Side-chain replacements in a nanobody against a tail assembly chaperone

The starting design is a 113-residue nanobody that sits on its target, a tail assembly chaperone or one domain of it, mainly through the CDR1 and CDR2 loops. Structures and outcomes alike are computed, so any effect on binding is a prediction that may be mistaken.

Target: MAAKNDDLRVGYDIVFADGATRKIKPLTIRQLRSFMKVMDKMQDLDTEDTTQSMSDEDIDNMVEAAAIALSKVDKELSEDSDALEDALDLRCFGALMAASMGNDPNLDQ

Starting nanobody: QVQLVESGGGLVQPGRSLRLSCAASGYPLVLVDMAWYRQAPGKQRELVASIDMFGSIDYADSVKGRFTISRDNGKNTVYLQMNSLKPEDTAVYYCNVRRKDYWGQGTQVTVSS

Predicted starting complex, target first:
Amino acid sequence: MAAKNDDLRVGYDIVFADGATRKIKPLTIRQLRSFMKVMDKMQDLDTEDTTQSMSDEDIDNMVEAAAIALSKVDKELSEDSDALEDALDLRCFGALMAASMGNDPNLDQ
Amino acid sequence: QVQLVESGGGLVQPGRSLRLSCAASGYPLVLVDMAWYRQAPGKQRELVASIDMFGSIDYADSVKGRFTISRDNGKNTVYLQMNSLKPEDTAVYYCNVRRKDYWGQGTQVTVSS
């Protein structure tokens, strides 16, 4: 019996706010290129007023980053921004970001 | 308004454990890099542990293997689990947003016989 590639790959099951579990693996290079452009837009927060609160633009960027990360896992969700917003909360977003970069979202951190 | 509130400090005997919490309000911690620092009396503030927005972690050599940083994005809270505490760990512990000058008020940890 051949060993499954899943046994040798790092991928993490993440429960989303819609109740579904999706296995998230590190981004491909194509995904990473687009993903980092979105993340660069959010980094402007770190150079601005320290009293800044979360904006609609921050939310839009979070949803866009999540869409890129989910594009190979759940293509239909990744292309429906309203459904994606309903599937995301801050808990699963953080887990998605960690898993997308190859980090364990469930580490004793 | 971004506010950071540390808690969980106290007086403990060597070898015991404490868990520090840093609760944030006004901004989601998932979007920033977070760190724990500590400052003993008469000493410079030093980095203890950090976690970036992607879950990448770094520790000071003096705490590696004993302390664990973690984050609960649903509670907007960062934790520092401190095991095998030593008298040298006595300090005020602060959480901080790394690239900004956001600091909490600190929580005292005293490790004494």
């Amino acid at each position: 019996m051949a060993a499954k590639n899943d046994d040798l790959r790092v991928g993490y099951d993440i429960v989303f706010a819609d109740g579904a579990t999706r296995k998230i693996k590190p981004l491909t290079i194509r995904q990473l290129r687009s993903f980092m452009k979105v993340m660069d837009k959010m980094q402007d927060l770190d150079t601005e007023d320290t009293t800044q609160s979360m904006s609609d633009e921050d939310i839009d960027n979070m949803v866009e980053a999540a869409a890129i990360a989910l594009s190979k896992v759940d293509k239909e969700l990744s292309e429906d921004s309203d459904a994606l917003e309903d599937a995301l909360d801050l808990r699963c977003f953080g887990a998605l970001m960690a898993a997308s970069m190859g980090n364990d979202p469930n580490l004793d951190q | 308004q971004v506010q950071l509130v540390e808690s969980g400090g106290g007086l403990v005997q060597p070898g015991r454990s404490l868990r520090l919490s840093c609760a944030a309000s006004g901004y989601p911690l998932v979007l920033v890099d977070m760190a724990w620092y500590r400052q003993a009396p008469g000493k410079q503030r030093e980095l203890v542990a950090s976690i970036d927005m992607f879950g990448s972690i770094d520790y000071a050599d003096s705490v590696k293997g004993r302390f664990t940083i973690s984050r609960d994005n649903g509670k907007n809270t960062v934790y520092l689990q401190m095991n095998s505490l030593k008298p040298e760990d006595t300090a005020v512990y602060y959480c901080n947003v790394r690239r900004k000058d956001y600091w909490g008020q600190g929580t005292q940890v005293t490790v004494s016989s």

Numbering is sequential along each chain rather than following an antibody scheme. In CDR1, Tyr27 lies against target Leu45, Gln52 and Ser53, Pro28 against target Met54 and Leu90, Val30 against target Phe93, and Leu31 against target Met62. In CDR2, Met53 meets target Met39, while Phe54 rests among target Phe35, Met39, Met97 and Met101 and hydrogen-bonds through its backbone to target Asn103. In CDR3, Lys100 hydrogen-bonds to the backbone of target Leu45.

All replacements are in the nanobody. Each variant is made from and compared with the reference, the best design up to that point.

1. Q: What does p.Gly26Met + p.Val30Thr + p.Phe54Lys + p.Arg99Ile do? A: Predicted binding is greatly reduced, and no reliable pose emerges. Lys54 puts a charge where a ring lay among nonpolar target side chains, and Thr30 adds polarity beside target Phe93. Either could be costly, but neither is separated from the replacements at 26 and 99, which had little or no contact.

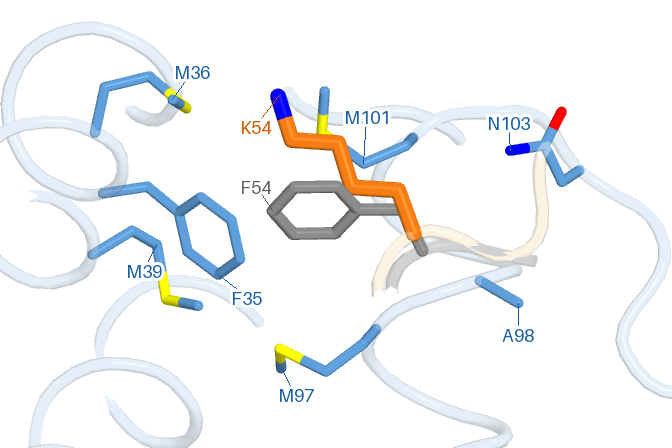
p.Phe54Lys is laid onto the reference pose near target Phe35, Met39, Met97 and Met101, with the old side chain gray, the new one orange and target residues blue. In every panel, a dashed line is a polar contact in that particular model; only those that persist from model to model count as bonds in the text.

2. Q: How does p.Leu31Phe compare? A: Predicted binding is essentially unchanged, and the reference stays. Leu31 touches target Met62, whereas the larger ring also reaches target Met42, Met54 and Phe93. Binder Asp72 comes close to the like charge of target Asp108, which may offset the extra packing.

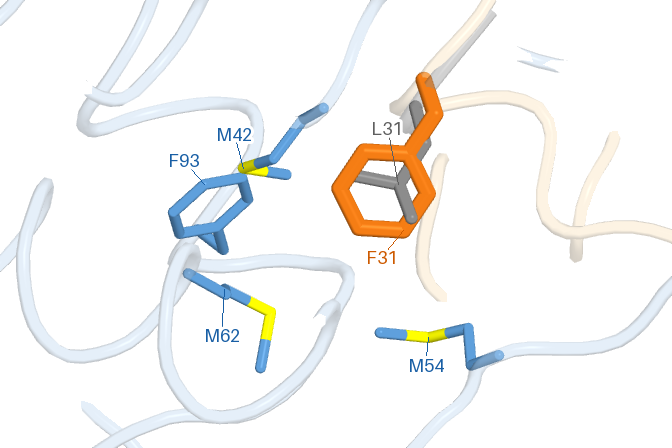
p.Leu31Phe is shown with target Met42, Met54, Met62 and Phe93.

3. Q: What follows from p.Tyr27Met + p.Val30Ile + p.Tyr102Arg? A: The variant is far inferior by the score and cannot be placed with confidence. It removes the ring lying against target Leu45, Gln52 and Ser53, enlarges the side chain beside target Phe93, and adds a charge in CDR3 near target Asp49. The cause cannot be singled out.

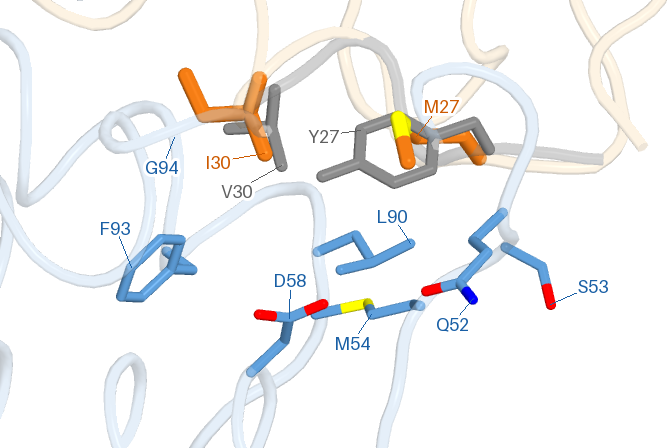
p.Tyr27Met and p.Val30Ile are shown with target Gln52, Ser53, Met54 and Phe93.

4. Q: What is the effect of p.Phe54Tyr? A: Predicted binding is improved, and this becomes the reference. Tyr54 keeps the phenylalanine's contacts and adds target Met36, suggesting that the site accommodates a slightly longer aromatic side chain. Framework Arg19 gains a salt bridge with target Asp108, while Pro28 loses target Leu90 and Met53 loses target Met39.

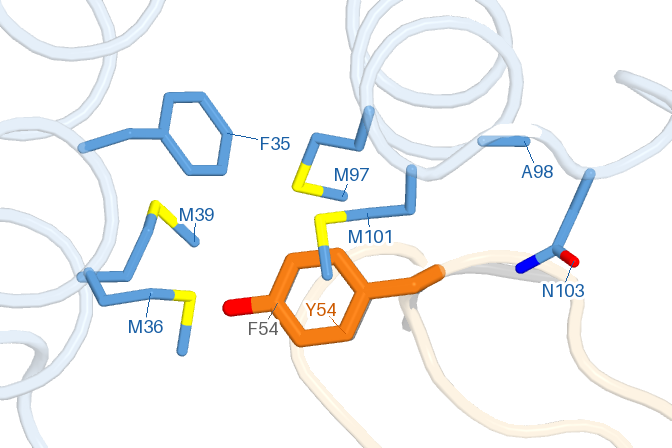
p.Phe54Tyr is shown with target Phe35, Met36, Met39, Met97 and Met101.

5. Q: How does p.Val30Tyr fare? A: It is far inferior by the score, with no dependable pose. Val30 only grazes target Leu90, Phe93, Gly94 and Met97 in the reference. A much larger ring may not fit there with the loop in its present form.

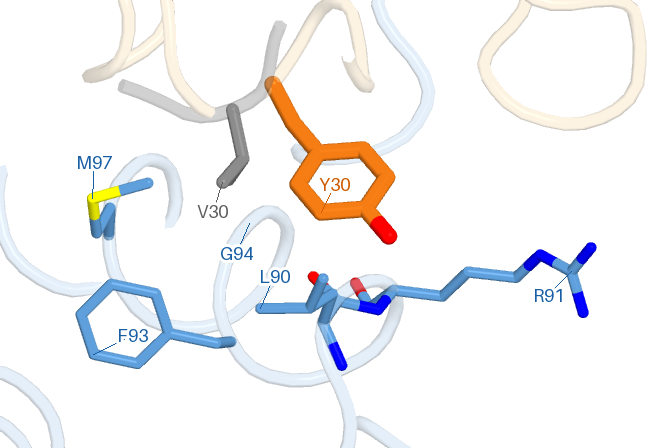
p.Val30Tyr is shown with target Leu90, Phe93, Gly94 and Met97.

6. Q: What happens with p.Tyr27His? A: The two designs are about level by the score, so Tyr27 stays. Tyrosine packs against target Leu45 and hydrogen-bonds to the backbone of target Gln43, whereas histidine only brushes target Leu45 and Gln52. Leu31, Val97 and Lys100 also lose some packing. These contacts apparently count for little here.

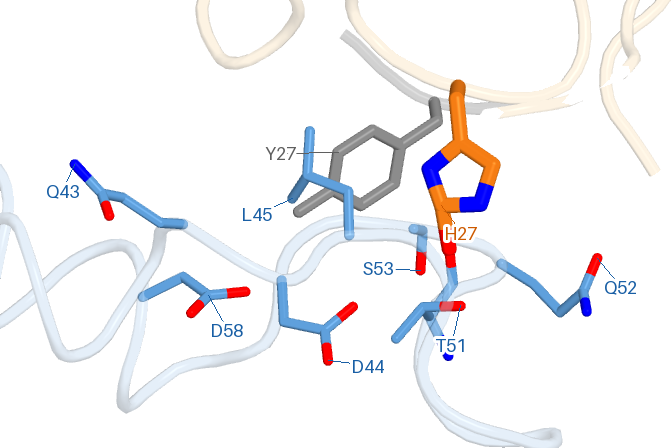
p.Tyr27His is shown with target Gln43, Leu45 and Gln52.

7. Q: What comes of p.Tyr27Pro + p.Leu31Phe + p.Ile51Trp + p.Gly55Lys? A: Predicted binding is sharply reduced, and the pose is uncertain. Pro27 cannot make the tyrosine's hydrogen bond and restricts the CDR1 backbone, while Trp51 and Lys55 add bulk at lightly engaged CDR2 positions. Phe31 was tolerated alone in variant 2, so suspicion leans toward the others.

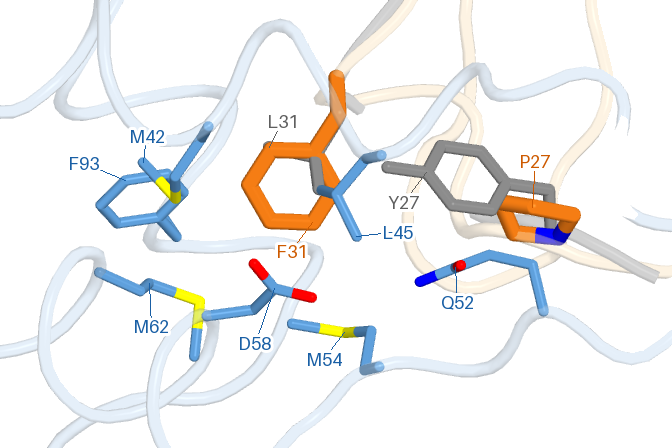
p.Leu31Phe and p.Tyr27Pro are shown with target Met42, Leu45, Met54 and Met62.

8. Q: What does p.Tyr54Glu do? A: This single replacement is far inferior by the score and leaves no trustworthy pose. It trades the ring among target Phe35, Met36, Met39, Met97 and Met101 for a carboxylate. Lost packing and the cost of taking a charge out of water are the likely reasons.

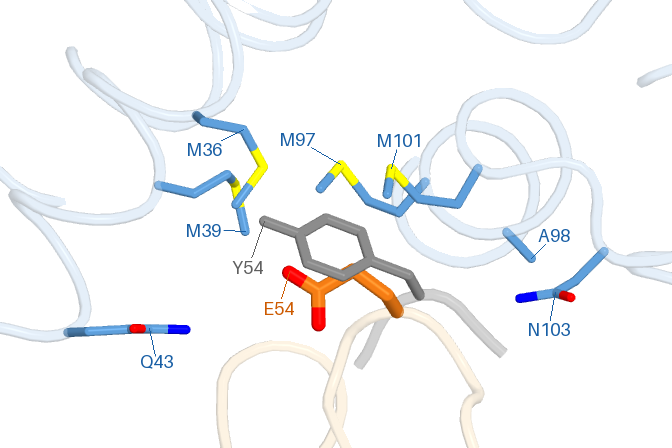
p.Tyr54Glu is shown with target Met36, Met39, Met97 and Met101.

9. Q: How does p.Gly55Tyr compare? A: It is superior by the score and is carried forward. Glycine has no side chain and scarcely meets the target, whereas Tyr55 packs against target Ala98 and Pro105. Covering these small nonpolar residues seems to outweigh losing the Arg19 salt bridge, the Tyr27 hydrogen bond and the contact of Tyr54 with target Met36.

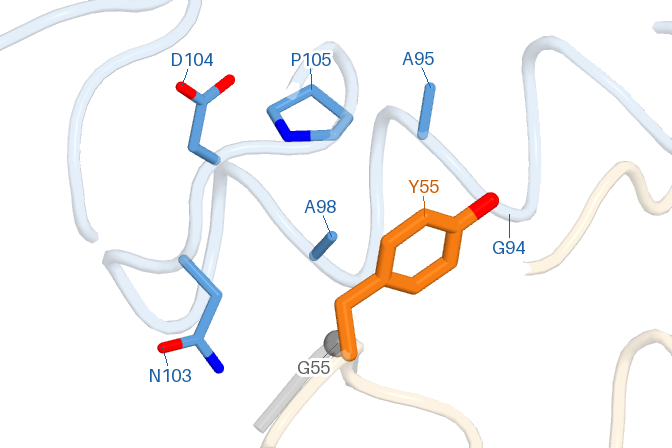
p.Gly55Tyr is shown with target Gly94, Ala98, Asn103 and Pro105.

10. Q: What follows from p.Tyr27Pro + p.Leu31Ile + p.Tyr54Phe? A: Predicted binding is greatly reduced. Position 27 moves from target Thr50 to Gln52, and position 31 keeps target Met42 while trading target Met54 for Met62. Phe54 retains the tyrosine's contacts and adds target Phe35. Although this undoes the replacement from variant 4, the contacts do not explain so large a drop.

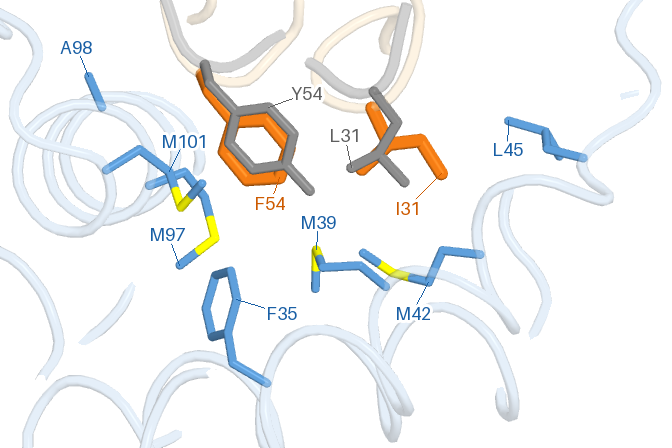
p.Tyr54Phe and p.Leu31Ile are shown with target Phe35, Met39, Met42 and Met97.

11. Q: What happens with p.Val30Arg + p.Leu31Phe + p.Val32Ile + p.Tyr54Pro? A: The variant is far inferior by the score, and its placement is unresolved. Pro54 removes both the ring and the backbone NH from a position that packed against target methionines and hydrogen-bonded to target Asn103. Arg30 brings charge toward a nonpolar patch. Both are plausible causes, though the changes at 31 and 32 may contribute.

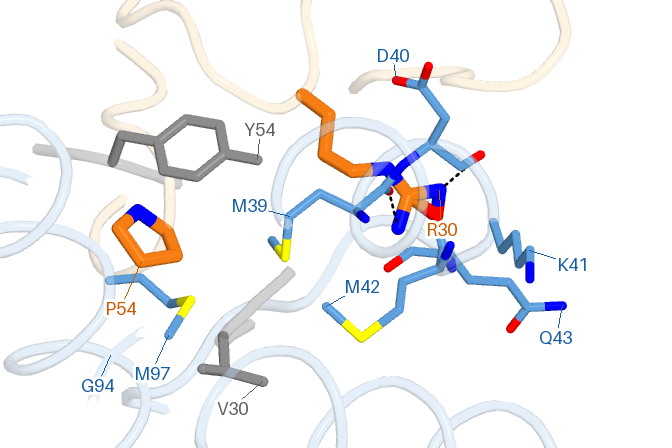
p.Tyr54Pro and p.Val30Arg are shown with target Met39, Met42, Gly94 and Met97.

12. Q: How does p.Gly26Asn + p.Val30Trp + p.Met53Trp + p.Lys100Gln fare? A: Predicted binding is much reduced, with no settled pose. Positions 30 and 53 both lie near target Met97, so two tryptophans may crowd the site. The variant also replaces a flexible glycine and the lysine that hydrogen-bonded to the backbone of target Thr47, leaving the cause open.

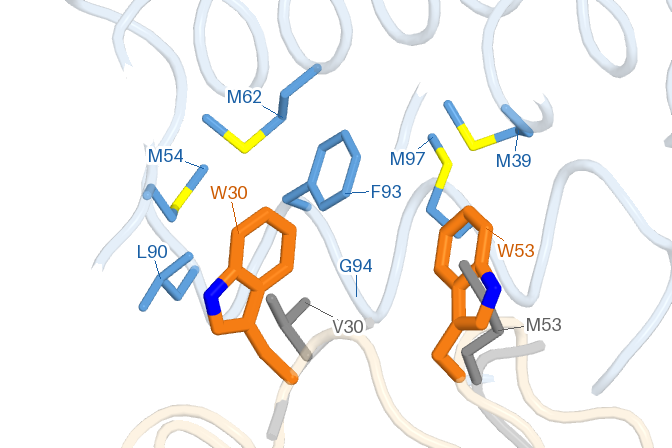
p.Val30Trp and p.Met53Trp are shown with target Met39, Leu90, Phe93 and Met97.

13. Q: What is the effect of p.Met53Leu + p.Ser56Lys + p.Tyr59Gln? A: Predicted binding is improved, and all three enter the reference. Their own contacts do not explain it: Leu53 touches target Met97 less than methionine did, position 56 still just skims target Asn103, and 59 has no steady partner. The benefit may be indirect, since Tyr27, Leu31 and Tyr55 gain packing against target Ser53, Met62 and Gly94, respectively.

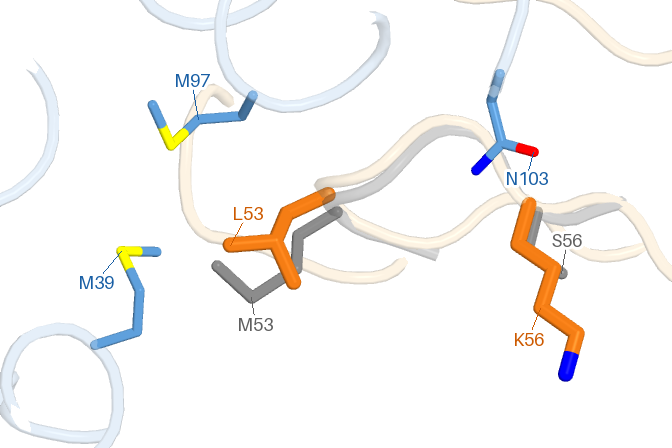
p.Met53Leu and p.Ser56Lys are shown with target Met39, Met97 and Asn103.

14. Q: What comes of p.Pro28Met + p.Leu29Ile + p.Val30Tyr + p.Ile57Pro? A: The variant is superior by the score and becomes the reference, in a shifted pose. Met28 adds target Ser53 to proline's contact with target Met54, and Tyr30 extends from valine's partners, target Leu90 and Phe93, to target Met54 and Met62. Positions 29 and 57 remain largely unengaged. Tyr27 and the Leu31 backbone gain hydrogen bonds to target Asp46 and Gln43, respectively, while Gln1 loses target Thr50. Given variant 5, Tyr30 appears to depend on context, perhaps on the loop freedom gained by removing Pro28.

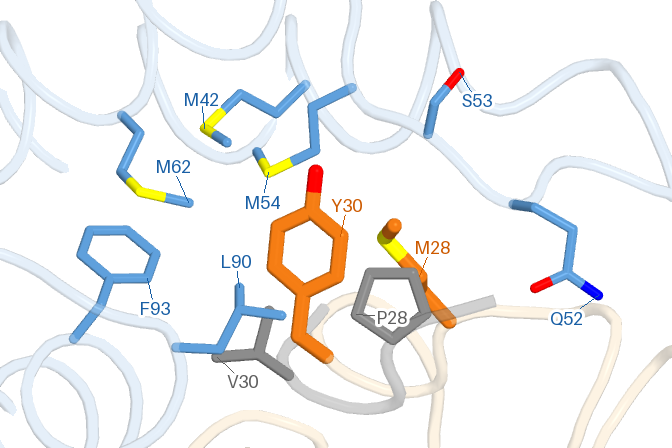
p.Val30Tyr and p.Pro28Met are shown with target Ser53, Met54, Met62, Leu90 and Phe93.

15. Q: What does p.Met28Phe + p.Leu31Phe + p.Tyr102Asn do? A: It is far inferior by the score. The pose moves, with position 28 leaving target Ser53 and Met54 for Leu90, and 102 losing its faint contact. Phe31 touches more target residues than leucine but lacks the backbone bond to target Gln43. Despite new hydrogen bonds elsewhere, Tyr27 loses target Asp46, Tyr30 loses target Met62 and Tyr54 loses target Met97. The added rings may displace better-fitting neighbors.

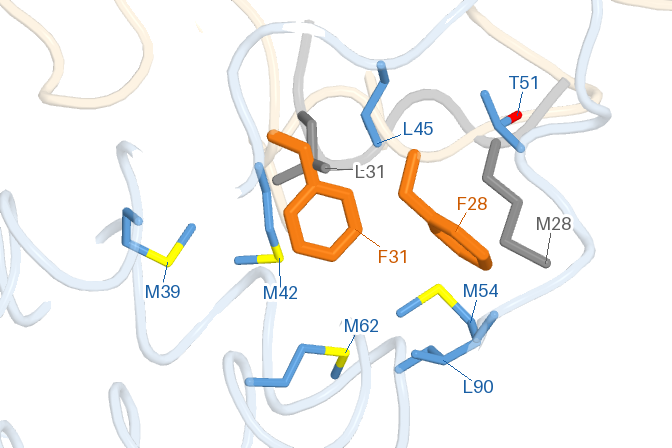
p.Leu31Phe and p.Met28Phe are shown with target Met42, Met54, Met62 and Leu90.

16. Q: How does p.Lys100Tyr compare? A: Predicted binding is strongly reduced, and no convincing pose is found. Lys100 makes only glancing contact, but its neighbors are target Asp46, Glu48 and Asp49. A positive charge can attract this acidic loop without close packing, which a neutral ring would presumably fail to match.

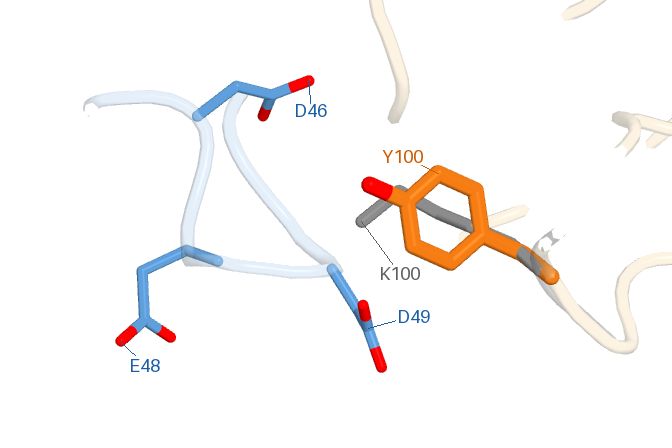
p.Lys100Tyr is laid onto the reference pose beside target Asp46, Glu48 and Asp49.

17. Q: What happens with p.Gly26Asp + p.Tyr30Phe + p.Leu53Gly? A: The variant is inferior by the score. Phe30 gains target Leu45 and Met97 but loses target Met62, Gly53 gives up leucine's packing against target Gln43, and Asp26 hardly touches anything. The hydrogen bonds from Tyr27 and Leu31 disappear, possibly outweighing the new nonpolar contacts.

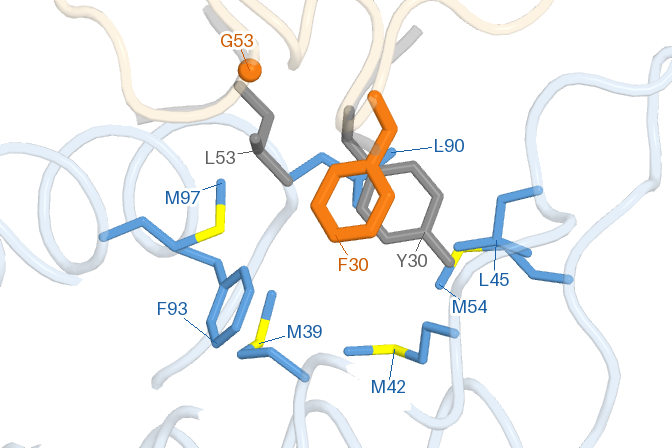
p.Tyr30Phe and p.Leu53Gly are shown with target Leu45, Met54, Leu90, Phe93 and Met97.

18. Q: What follows from p.Tyr30Val + p.Tyr55Gly + p.Lys56Ser? A: With these three starting residues restored, predicted binding is greatly reduced. Val30 keeps only target Phe93, Gly55 loses target Gly94, Ala98 and Pro105, and Ser56 touches target Asn103 more lightly than lysine. The Leu31 hydrogen bond goes, as does the Arg19 salt bridge that the reference had regained. The two rings probably matter, though their shares are not separated.

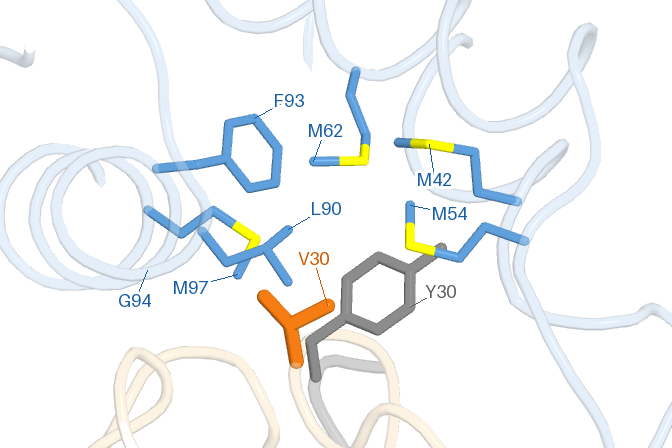
p.Tyr30Val is shown with target Met54, Met62, Leu90 and Phe93.

The best design overall is variant 14, which accumulates the replacements of variants 4, 9, 13 and 14. It is far superior to the start by the score, and its interface is predicted with confidence.

Final nanobody: QVQLVESGGGLVQPGRSLRLSCAASGYMIYLVDMAWYRQAPGKQRELVASIDLYYKPDQADSVKGRFTISRDNGKNTVYLQMNSLKPEDTAVYYCNVRRKDYWGQGTQVTVSS

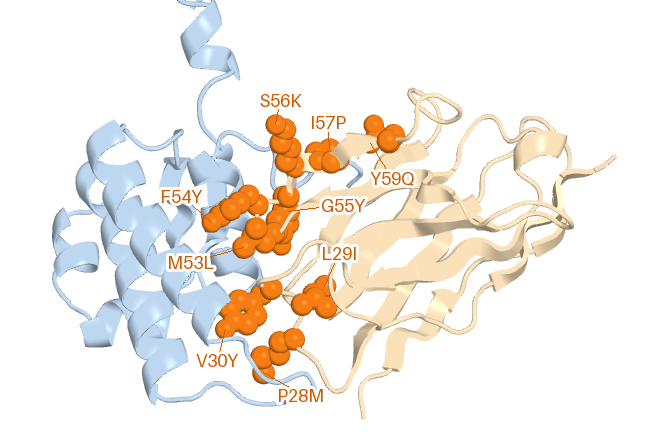
The whole final complex is shown with the target pale blue, the nanobody pale orange and side chains that differ from the start as orange spheres.

The predictions favor aromatic side chains on this target's methionine-rich helices. Single replacements support Tyr54, among target Met36, Met39, Met97 and Met101, and Tyr55, over target Ala98 and Pro105. Tyr30 covers target Met54, Met62, Leu90 and Phe93, but is favored only alongside other replacements, including Met28. Leu31 suffices against target Met42, and a ring there brings no predicted gain.

Around this core, the modelled interface holds hydrogen bonds from Tyr27 to target Asp46, from the Leu31 backbone to target Gln43 and from the Tyr54 backbone to target Asn103, plus a salt bridge from Arg19 to target Asp108. The predictions also favor keeping lysine at 100, near the target's acidic loop. They argue against charge at 54, a ring at 100 and a large residue introduced alone at 30 in the original CDR1. Proline at 27 or 54 is also suspect, though it appears only in combinations.